Varying an antibody Fv against a HicA family toxin

The target is the toxin component of a HicA family toxin-antitoxin system: MKYSELEKKLKEFGCFDTGKQVNGHPLWFSPITEKRFKMSNHKSKEVATGTLKSILKDAGINNN

The starting antibody Fv is: VH: EVQLVQSGAEVKKPGESLKISCKGSGYIFENLRIGWVRQMPGKGLEWMGDIFPYYEHEYYSEKFKVQVTISADKSISTAYLQWSSLKASDTAMYYCARYKGGGGGAMAYWGQGTLVTVSS VL: DIVMTQTPLSLSVTPGQPASISCRSSQSLVLSDGRTRLHWYLQKPGQSPQLLIYEASNRYEGVPDRFSGSGSGTDFTLKISRVEAEDVGVYYCMQSLRIPATFGQGTKVEIK

Structure prediction before any mutation:
Amino acid sequence: MKYSELEKKLKEFGCFDTGKQVNGHPLWFSPITEKRFKMSNHKSKEVATGTLKSILKDAGINNN
Amino acid sequence: EVQLVQSGAEVKKPGESLKISCKGSGYIFENLRIGWVRQMPGKGLEWMGDIFPYYEHEYYSEKFKVQVTISADKSISTAYLQWSSLKASDTAMYYCARYKGGGGGAMAYWGQGTLVTVSS
Amino acid sequence: DIVMTQTPLSLSVTPGQPASISCRSSQSLVLSDGRTRLHWYLQKPGQSPQLLIYEASNRYEGVPDRFSGSGSGTDFTLKISRVEAEDVGVYYCMQSLRIPATFGQGTKVEIK
């Protein structure tokens, strides 16, 4: 899954790009968990499997 | 002490504009989301949308998305709910509420409500 | 949208007796970490809503211990162990898992 595809999934669940950055990474917010998490400016890059799991957990999205 | 103080009751005619306010105090205003909830006369509660002032990000219920604008002015710790053209069906009590934070989206602090009456 | 269904819609209780209100959601409200996005509010006559229970079972500060919440998944219950006159009003459940947040229809509690 590319970061661009992950962004679409996160938006479907109500997450949004905060417009802030942490160490050059865009910071996103989940209204489900009330957590912030880093994404990537490299929209076409593949998301590593461990990073994908971590982001979905922080976002509050169940991934079977 | 956390308080949300809303602007006073409004009596309006259809087609008029309106902006009602919700001033927060006793906390760092921009750090927590404020939601707007409608209660039509004799009816239940409806979530209209919210705003996260620090990020200047709004969500709307699809039902209300084209009918109202939610905004905030961080410099005066105030959130707003705004209509460009009121309808008689907008007659309702409107509450602002601050999210608890860390409570999973629970709304812990509520304004006193603003009664909006729209009639000919 | 997640539909929230409360039963009963109206409840008349003798003072000092227990009351129980059910809330059912059209989808599970439980996150993978076990936390639940279900909350309970009381709106007393002529007043703003007030938070009673957050995340299914946590009493909000200042809420008397006669109020308790339980349930998980799609079925939730608010219990009042002994109803007092100050407990009259309309009780609402609300989910905060999906946008838009949605409330149940409300349960009006009255004293006989």
């Amino acid at each position: 899954m590319k970061y661009s595809e992950l962004e679409k999934k996160l938006k479907e669940f109500g997450c949004f790009d905060t417009g802030k950055q942490v160490n050059g990474h865009p910071l996103w917010f989940s209204p489900i968990t009330e957590k912030r998490f880093k994404m990537s400016n490299h929209k076409s890059k593949e998301v590593a499997t461990g990073t994908l799991k971590s982001i979905l957990k922080d976002a509050g999205i169940n991934n079977n | 002490e956390v308080q949300l103080v809303q602007s006073g009751a409004e009596v309006k005619k259809p087609g008029e504009s309106l902006k009602i306010s919700c001033k927060g105090s006793g906390y760092i205003f921009e750090n927590l989301r404020i939601g707007w909830v409608r209660q039509m006369p004799g009816k239940g509660l409806e979530w209209m949308g919210d705003i996260f002032p620090y990020y200047e990000h709004e969500y709307y219920s699809e039902k209300f998305k084209v009918q109202v604008t939610i905004s905030a002015d961080k410099s005066i710790s105030t959130a707003y709910l705004q209509w460009s053209s009121l309808k008689a069906s907008d007659t309702a009590m409107y509450y602002c509420a601050r999210y608890k934070g860390g409570g999973g989206g629970a709304m812990a602090y509520w304004g006193q409500g603003t009664l909006v009456t729209v009639s000919s | 949208d997640i539909v929230m269904t409360q039963t009963p819609l109206s409840l008349s209780v003798t003072p000092g007796q227990p009351a129980s209100i059910s809330c059912r959601s059209s989808q599970s409200l439980v996150l993978s970490d076990g936390r639940t996005r279900l909350h309970w509010y009381l709106q007393k006559p002529g007043q703003s809503p007030q938070l009673l229970i957050y995340e299914a079972s946590n009493r909000y500060e200042g809420v008397p211990d006669r109020f308790s919440g339980s349930g998980s998944g799609t079925d939730f219950t608010l219990k009042i162990s002994r109803v007092e006159a100050e407990d009259v009003g309309v009780y609402y459940c609300m989910q905060s898992l999906r946008i838009p947040a949605t409330f149940g229809q409300g349960t009006k509690v009255e004293i006989k």

HC and LC mark the antibody's heavy and light chains, each numbered sequentially. All structures and binding effects here are predicted by computation, and none has been measured.

At the starting site, CDR-H2 lays aromatic side chains over target Phe16, Thr18, Lys20, Phe29 and Arg36. Target Glu34, on a strand, forms a salt bridge with HC Arg33 and hydrogen bonds with the backbone of a glycine run in CDR-H3. CDR-L1 meets target loop residues Ile32, Gly60 and Asn62, while CDR-L3 reaches target Phe13 on a helix.

1. HC Gly101Lys is predicted to improve binding greatly over the start, and this candidate becomes the current lead. Both residues only graze target Glu34 from CDR-H3, but the pose shifts. HC Phe52 gains target Phe16, HC Tyr59 moves its hydrogen bond from the backbone of target Gly14 to that of Lys11, and HC Arg33 loses its salt bridge. The benefit may be indirect, since replacing glycine restricts a loop's shape.

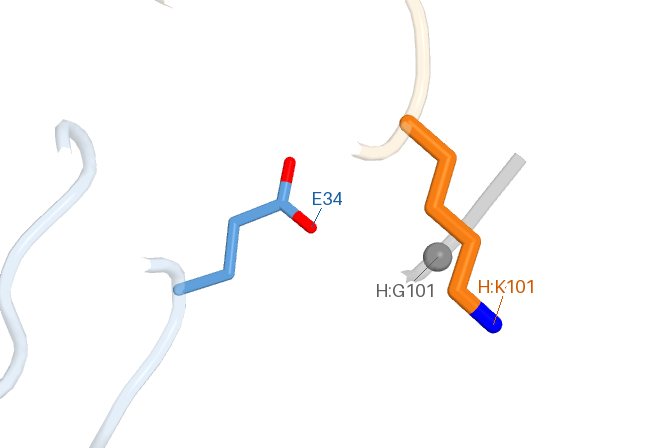
HC Gly101Lys is shown near target Glu34, with the old residue gray, the new one orange and the target blue. In every panel, a dashed line is a polar contact in that particular model; only those that persist from model to model count as bonds in the text.

2. HC Tyr55Phe is predicted to be strongly deleterious. In CDR-H2, the tyrosine rests on target Phe16 and Thr18 and hydrogen-bonds to target Arg36. Phenylalanine touches more of the surface, adding target Lys20 and Phe29, but lacks the hydroxyl for that bond. The wider contact apparently cannot replace the polar one.

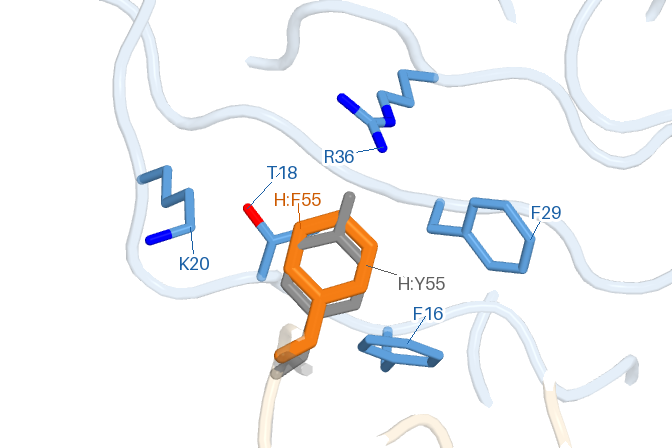
HC Tyr55Phe is shown with target Phe16, Thr18, Lys20, Phe29 and Arg36.

3. With HC Arg33Thr, the candidate is much less likely to bind, by the model. This CDR-H1 arginine only brushes target Pro31 in the current lead, and threonine makes no lasting contact. HC Tyr54 also leaves target Lys20, but these small changes do not explain so large a penalty.

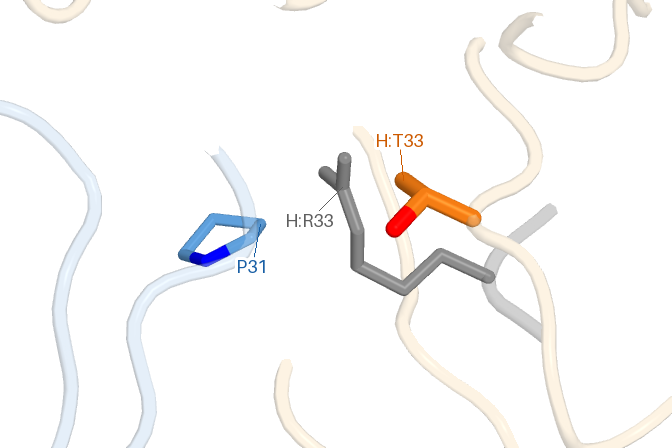
HC Arg33Thr is shown with target Pro31.

4. LC Ser32Tyr is predicted to be neutral and is not kept. The CDR-L1 serine lies against target Asn62 and Asn64, at the end of that chain. Tyrosine retains only the Asn62 contact, so its large ring finds no new partner.

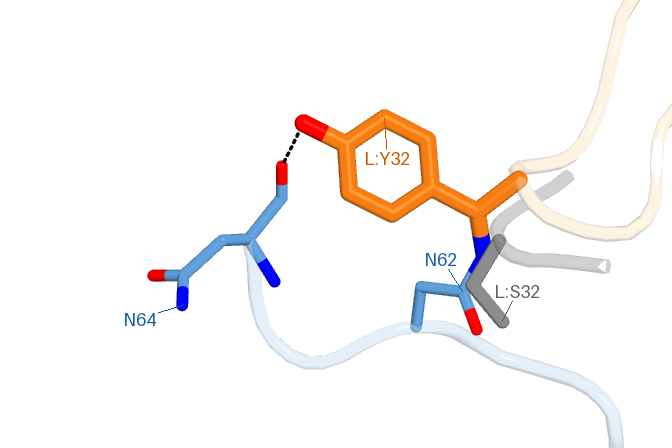
LC Ser32Tyr appears beside target Asn62 and Asn64.

5. HC Phe52Tyr is predicted to impair binding. Either ring sits against target Phe16 and Phe29 from CDR-H2, and the added hydroxyl gains no hydrogen bond to the target. Elsewhere, HC Tyr59 loses target Phe16 and LC Arg37 loses its close fit against target Ile32. A polar group may sit awkwardly in this aromatic cluster.

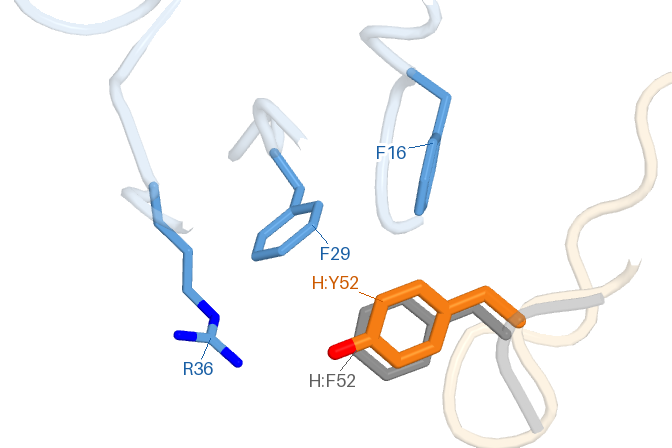
HC Phe52Tyr is shown with target Phe16, Phe29 and Arg36.

6. LC Ser32Ile leaves predicted binding about the same, and the current lead stands. Isoleucine trades serine's contact with target Asn64 for one with Gly60, and its backbone hydrogen-bonds to target Asn62. HC Tyr59 loses its bond to target Lys11, and the exchanges bring no evident net gain.

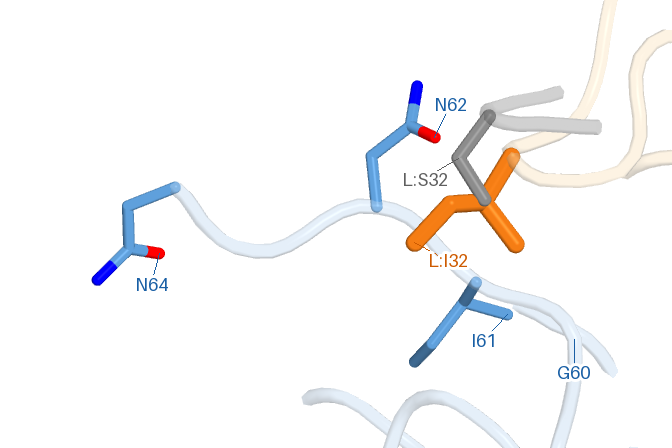
LC Ser32Ile is drawn with target Gly60, Ile61, Asn62 and Asn64.

7. The HC Tyr55Gln candidate is predicted to bind far worse. It cannot be placed reliably on the target, so there are no new contacts to read. Glutamine can form hydrogen bonds but has no ring to lay on target Phe16 and Thr18, which suggests that polarity alone is insufficient here.

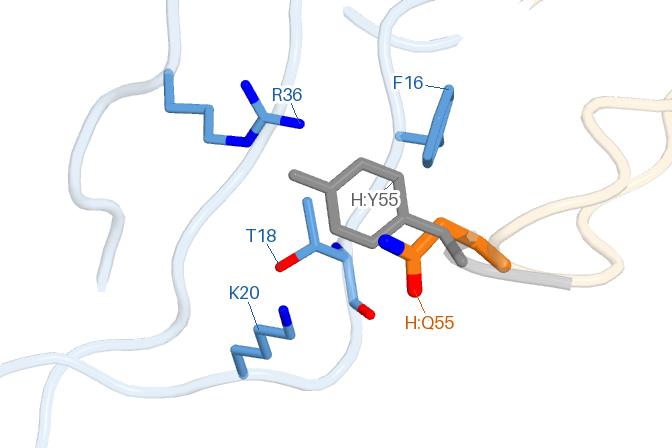
HC Tyr55Gln is shown with target Phe16, Asp17, Thr18, Lys20 and Arg36.

8. LC Leu31Ile/Arg98Lys is predicted to be beneficial, and both mutations join the current lead. In CDR-L1, leucine only skims target Ile32, Gly60 and Ile61, whereas isoleucine settles against target Ile32. In CDR-L3, lysine preserves arginine's salt bridge to target Glu12 and contact with Phe13, while also lying against Glu12. LC Ser32 gains a backbone hydrogen bond with target Gly60. A closer fit is a plausible cause, but neither mutation can be credited alone.

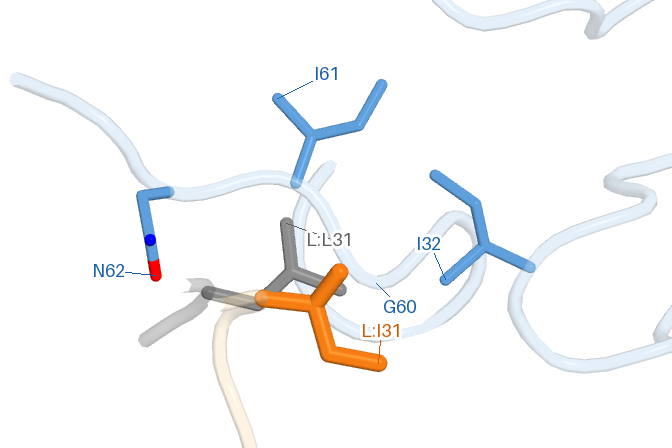
LC Leu31Ile is shown with target Ile32, Gly60, Ile61 and Asn62.

9. LC Ser32Asn is predicted to be harmless but no help, so serine stays. Asparagine spreads over target Gly60, Ile61 and Asn62 and keeps the backbone bond to Asn62, but gives up serine's hydrogen bonds with Gly60. The gain and loss may cancel.

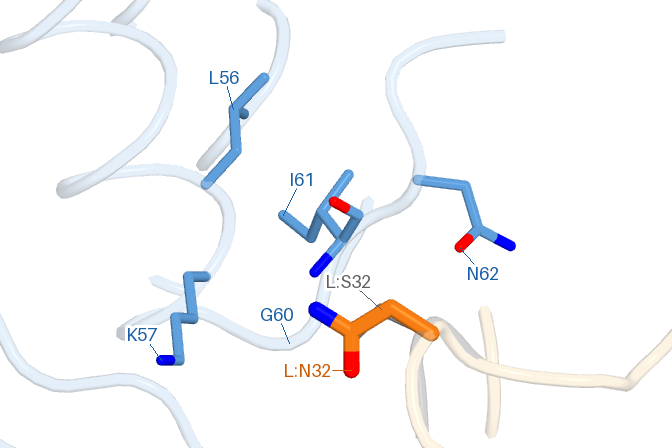
LC Ser32Asn appears with target Leu56, Lys57, Gly60, Ile61 and Asn62.

10. HC Tyr59Leu/LC Lys98Thr is predicted to be harmful. The CDR-H2 tyrosine covers target Gly14, Cys15 and Phe16 and hydrogen-bonds to the backbone of target Lys11 and Cys15, while leucine reaches only Gly14. Threonine keeps target Phe13 but loses the salt bridge to Glu12. Either loss could contribute, and this candidate cannot separate them.

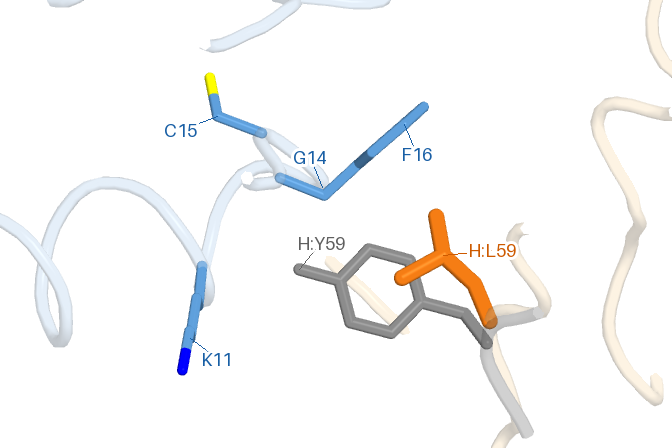
HC Tyr59Leu is shown with target Lys11, Gly14, Cys15 and Phe16.

11. With LC Lys98Tyr, the candidate is about as likely to bind, by the model, and lysine is retained. Tyrosine holds on to target Phe13 while dropping the Glu12 salt bridge. That bridge therefore seems dispensable, which points toward HC Tyr59Leu as the problem in candidate 10, although threonine and tyrosine need not behave alike.

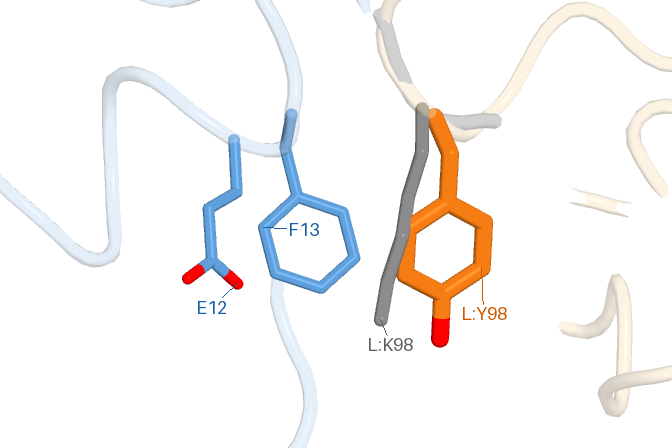
LC Lys98Tyr is drawn beside target Glu12 and Phe13.

12. HC Tyr55Ile is predicted to impair binding severely, and no trustworthy bound arrangement emerges. The current lead's tyrosine contacts target Phe16, Thr18, Lys20 and Arg36 and hydrogen-bonds to the last. Taken with phenylalanine and glutamine, isoleucine suggests that this position needs a flat ring and a polar tip together.

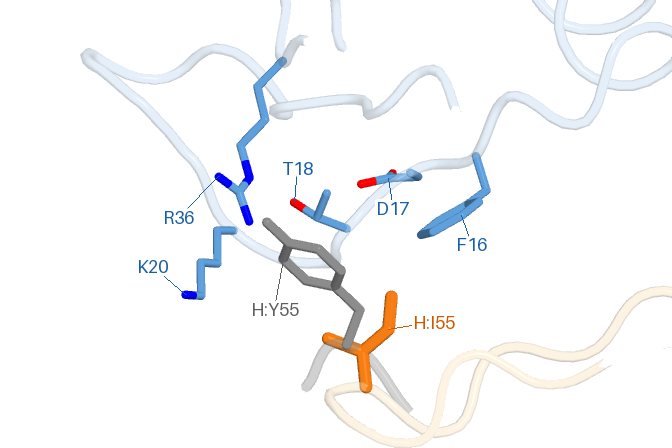
HC Tyr55Ile is shown with target Phe16, Asp17, Thr18, Lys20 and Arg36.

13. The LC Ser32Leu candidate is predicted to bind better and becomes the current lead. Leucine gives up some of serine's hydrogen bonding but keeps the backbone-to-backbone bond with target Gly60, and it lies against target Lys57, Gly60 and Asn62. HC Tyr59 also closes on target Lys11. Tyrosine, isoleucine and asparagine make no contact with target Lys57, so leucine's particular shape may matter more than bulk or hydrophobicity.

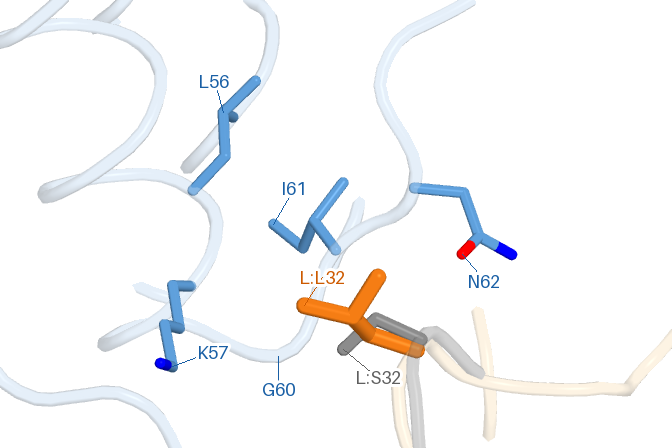
LC Ser32Leu appears with target Leu56, Lys57, Gly60, Ile61 and Asn62.

14. HC Leu32Asp/Phe52Tyr is predicted to be neutral, and neither mutation is kept. Position 32 in CDR-H1 has no persistent target contact with either residue, and the ring at HC 52 stays on target Phe16 and Phe29. HC Phe52Tyr alone is predicted to be harmful in candidate 5, so the aspartate or the newer lead may offset it. The contacts do not show how.

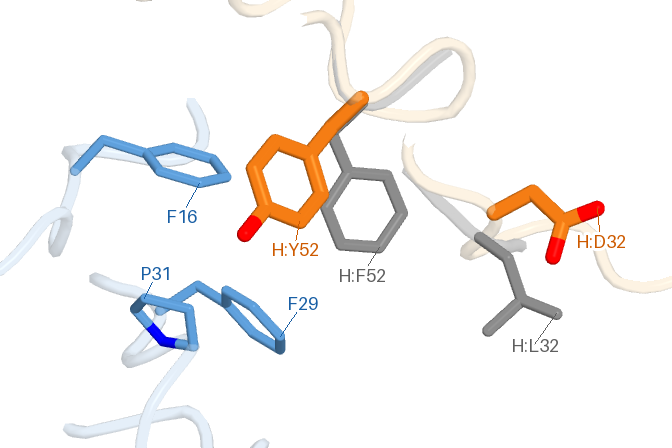
HC Leu32Asp/Phe52Tyr is shown with target Phe16, Phe29 and Pro31.

15. LC Leu97Trp makes the candidate less likely to bind, by the model. The CDR-L3 leucine rests on target Phe13, and tryptophan extends to target Ile32 and Ile61 as well. However, the backbone hydrogen bonds from LC Val30 to target Asn62 and from LC Leu32 to target Gly60 disappear. The large ring may be crowding CDR-L1.

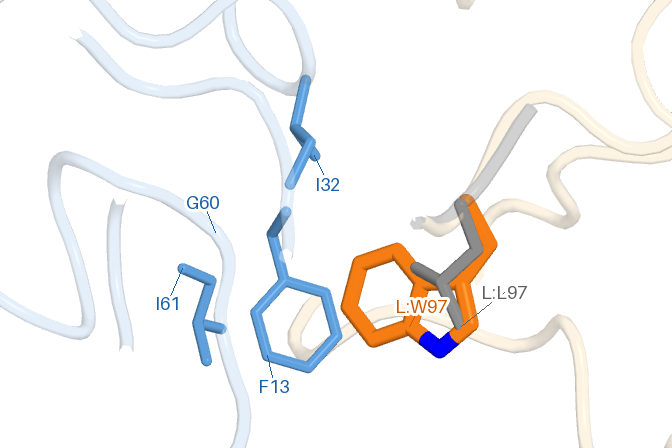
LC Leu97Trp is drawn with target Phe13, Ile32, Gly60 and Ile61.

16. HC Tyr55Phe/LC Leu32Ser is predicted to be deleterious. Phenylalanine again touches target Arg36 without hydrogen-bonding to it, while serine recovers its polar contacts but loses target Lys57. The direction agrees with candidates 2 and 13, though each mutation's share here is unknown.

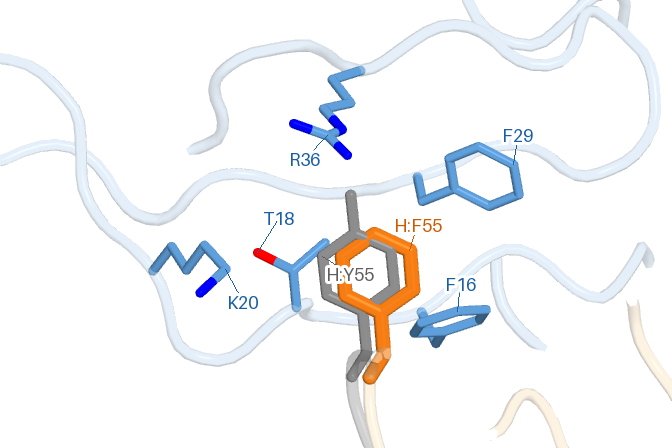
HC Tyr55Phe appears with target Phe16, Thr18, Lys20, Phe29 and Arg36.

17. The LC Leu97Pro candidate is predicted to bind worse. Leucine's firm contact with target Phe13 gives way to glancing ones with target Glu12, Phe13 and Ile32. As with tryptophan, LC Val30 loses its bond to target Asn62. Leucine seems to fill this space without disturbing the neighboring loop.

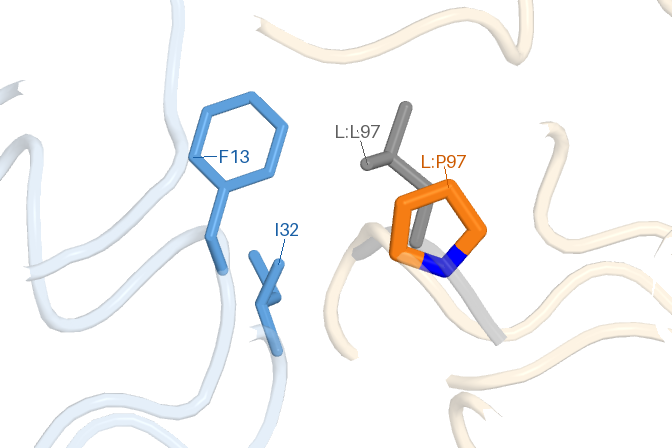
LC Leu97Pro is shown beside target Phe13 and Ile32.

18. HC Phe52Val/LC Arg35Phe is predicted to impair binding. Valine still meets target Phe16 and Phe29, though without a ring. In CDR-L1, arginine's faint contact with target Ile32 is lost and phenylalanine finds no stable partner. Elsewhere, HC Tyr54 leaves target Lys20, HC Gly102 loses its bond to target Glu34, and LC Ile31 moves from target Ile32 to Gly60. The penalty cannot be assigned to either mutation.

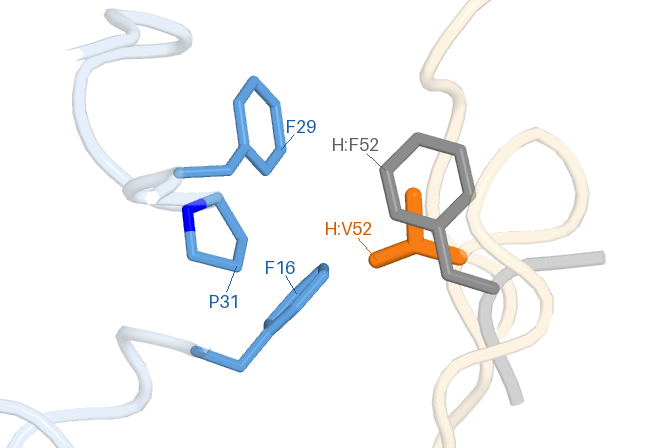
HC Phe52Val is drawn with target Phe16, Phe29 and Pro31.

The best design overall is candidate 13, which carries HC Gly101Lys and LC Leu31Ile/Ser32Leu/Arg98Lys. It is predicted to bind far better than the start, and its interface is modelled with confidence.

Its sequence is: VH: EVQLVQSGAEVKKPGESLKISCKGSGYIFENLRIGWVRQMPGKGLEWMGDIFPYYEHEYYSEKFKVQVTISADKSISTAYLQWSSLKASDTAMYYCARYKKGGGGAMAYWGQGTLVTVSS VL: DIVMTQTPLSLSVTPGQPASISCRSSQSLVILDGRTRLHWYLQKPGQSPQLLIYEASNRYEGVPDRFSGSGSGTDFTLKISRVEAEDVGVYYCMQSLKIPATFGQGTKVEIK

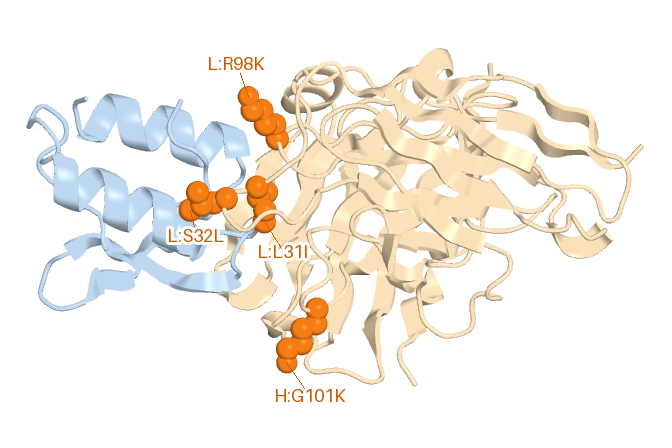
The final complex shows the target in pale blue and the antibody in pale orange, with side chains that differ from the start as orange spheres.

Against this target, the predictions favor an aromatic CDR-H2 gathered around target Phe16. The clearest preference is for tyrosine at HC 55, with its ring on the surface and a hydrogen bond to target Arg36. Phenylalanine suits HC 52, against target Phe16 and Phe29. Tyrosine at HC 59 bonds to the target backbone and also appears useful, on less direct evidence. Lysine is strongly favored over glycine at HC 101, as is arginine over threonine at HC 33, although neither makes much direct contact.

On the light chain, the predictions favor medium-sized aliphatic residues: leucine at LC 32 reaching target Lys57, leucine at LC 97 on target Phe13, and isoleucine at LC 31 on target Ile32, the last tested only together with lysine at LC 98. Position LC 98 also accepts tyrosine, which keeps target Phe13 without a salt bridge.

The predictions argue against removing either the ring or the hydroxyl of HC Tyr55, placing tryptophan or proline at LC 97, or assuming that a residue with little contact is free to change. Touching more of the target is not enough when the change costs the hydrogen bonds that appear to hold the loops in place.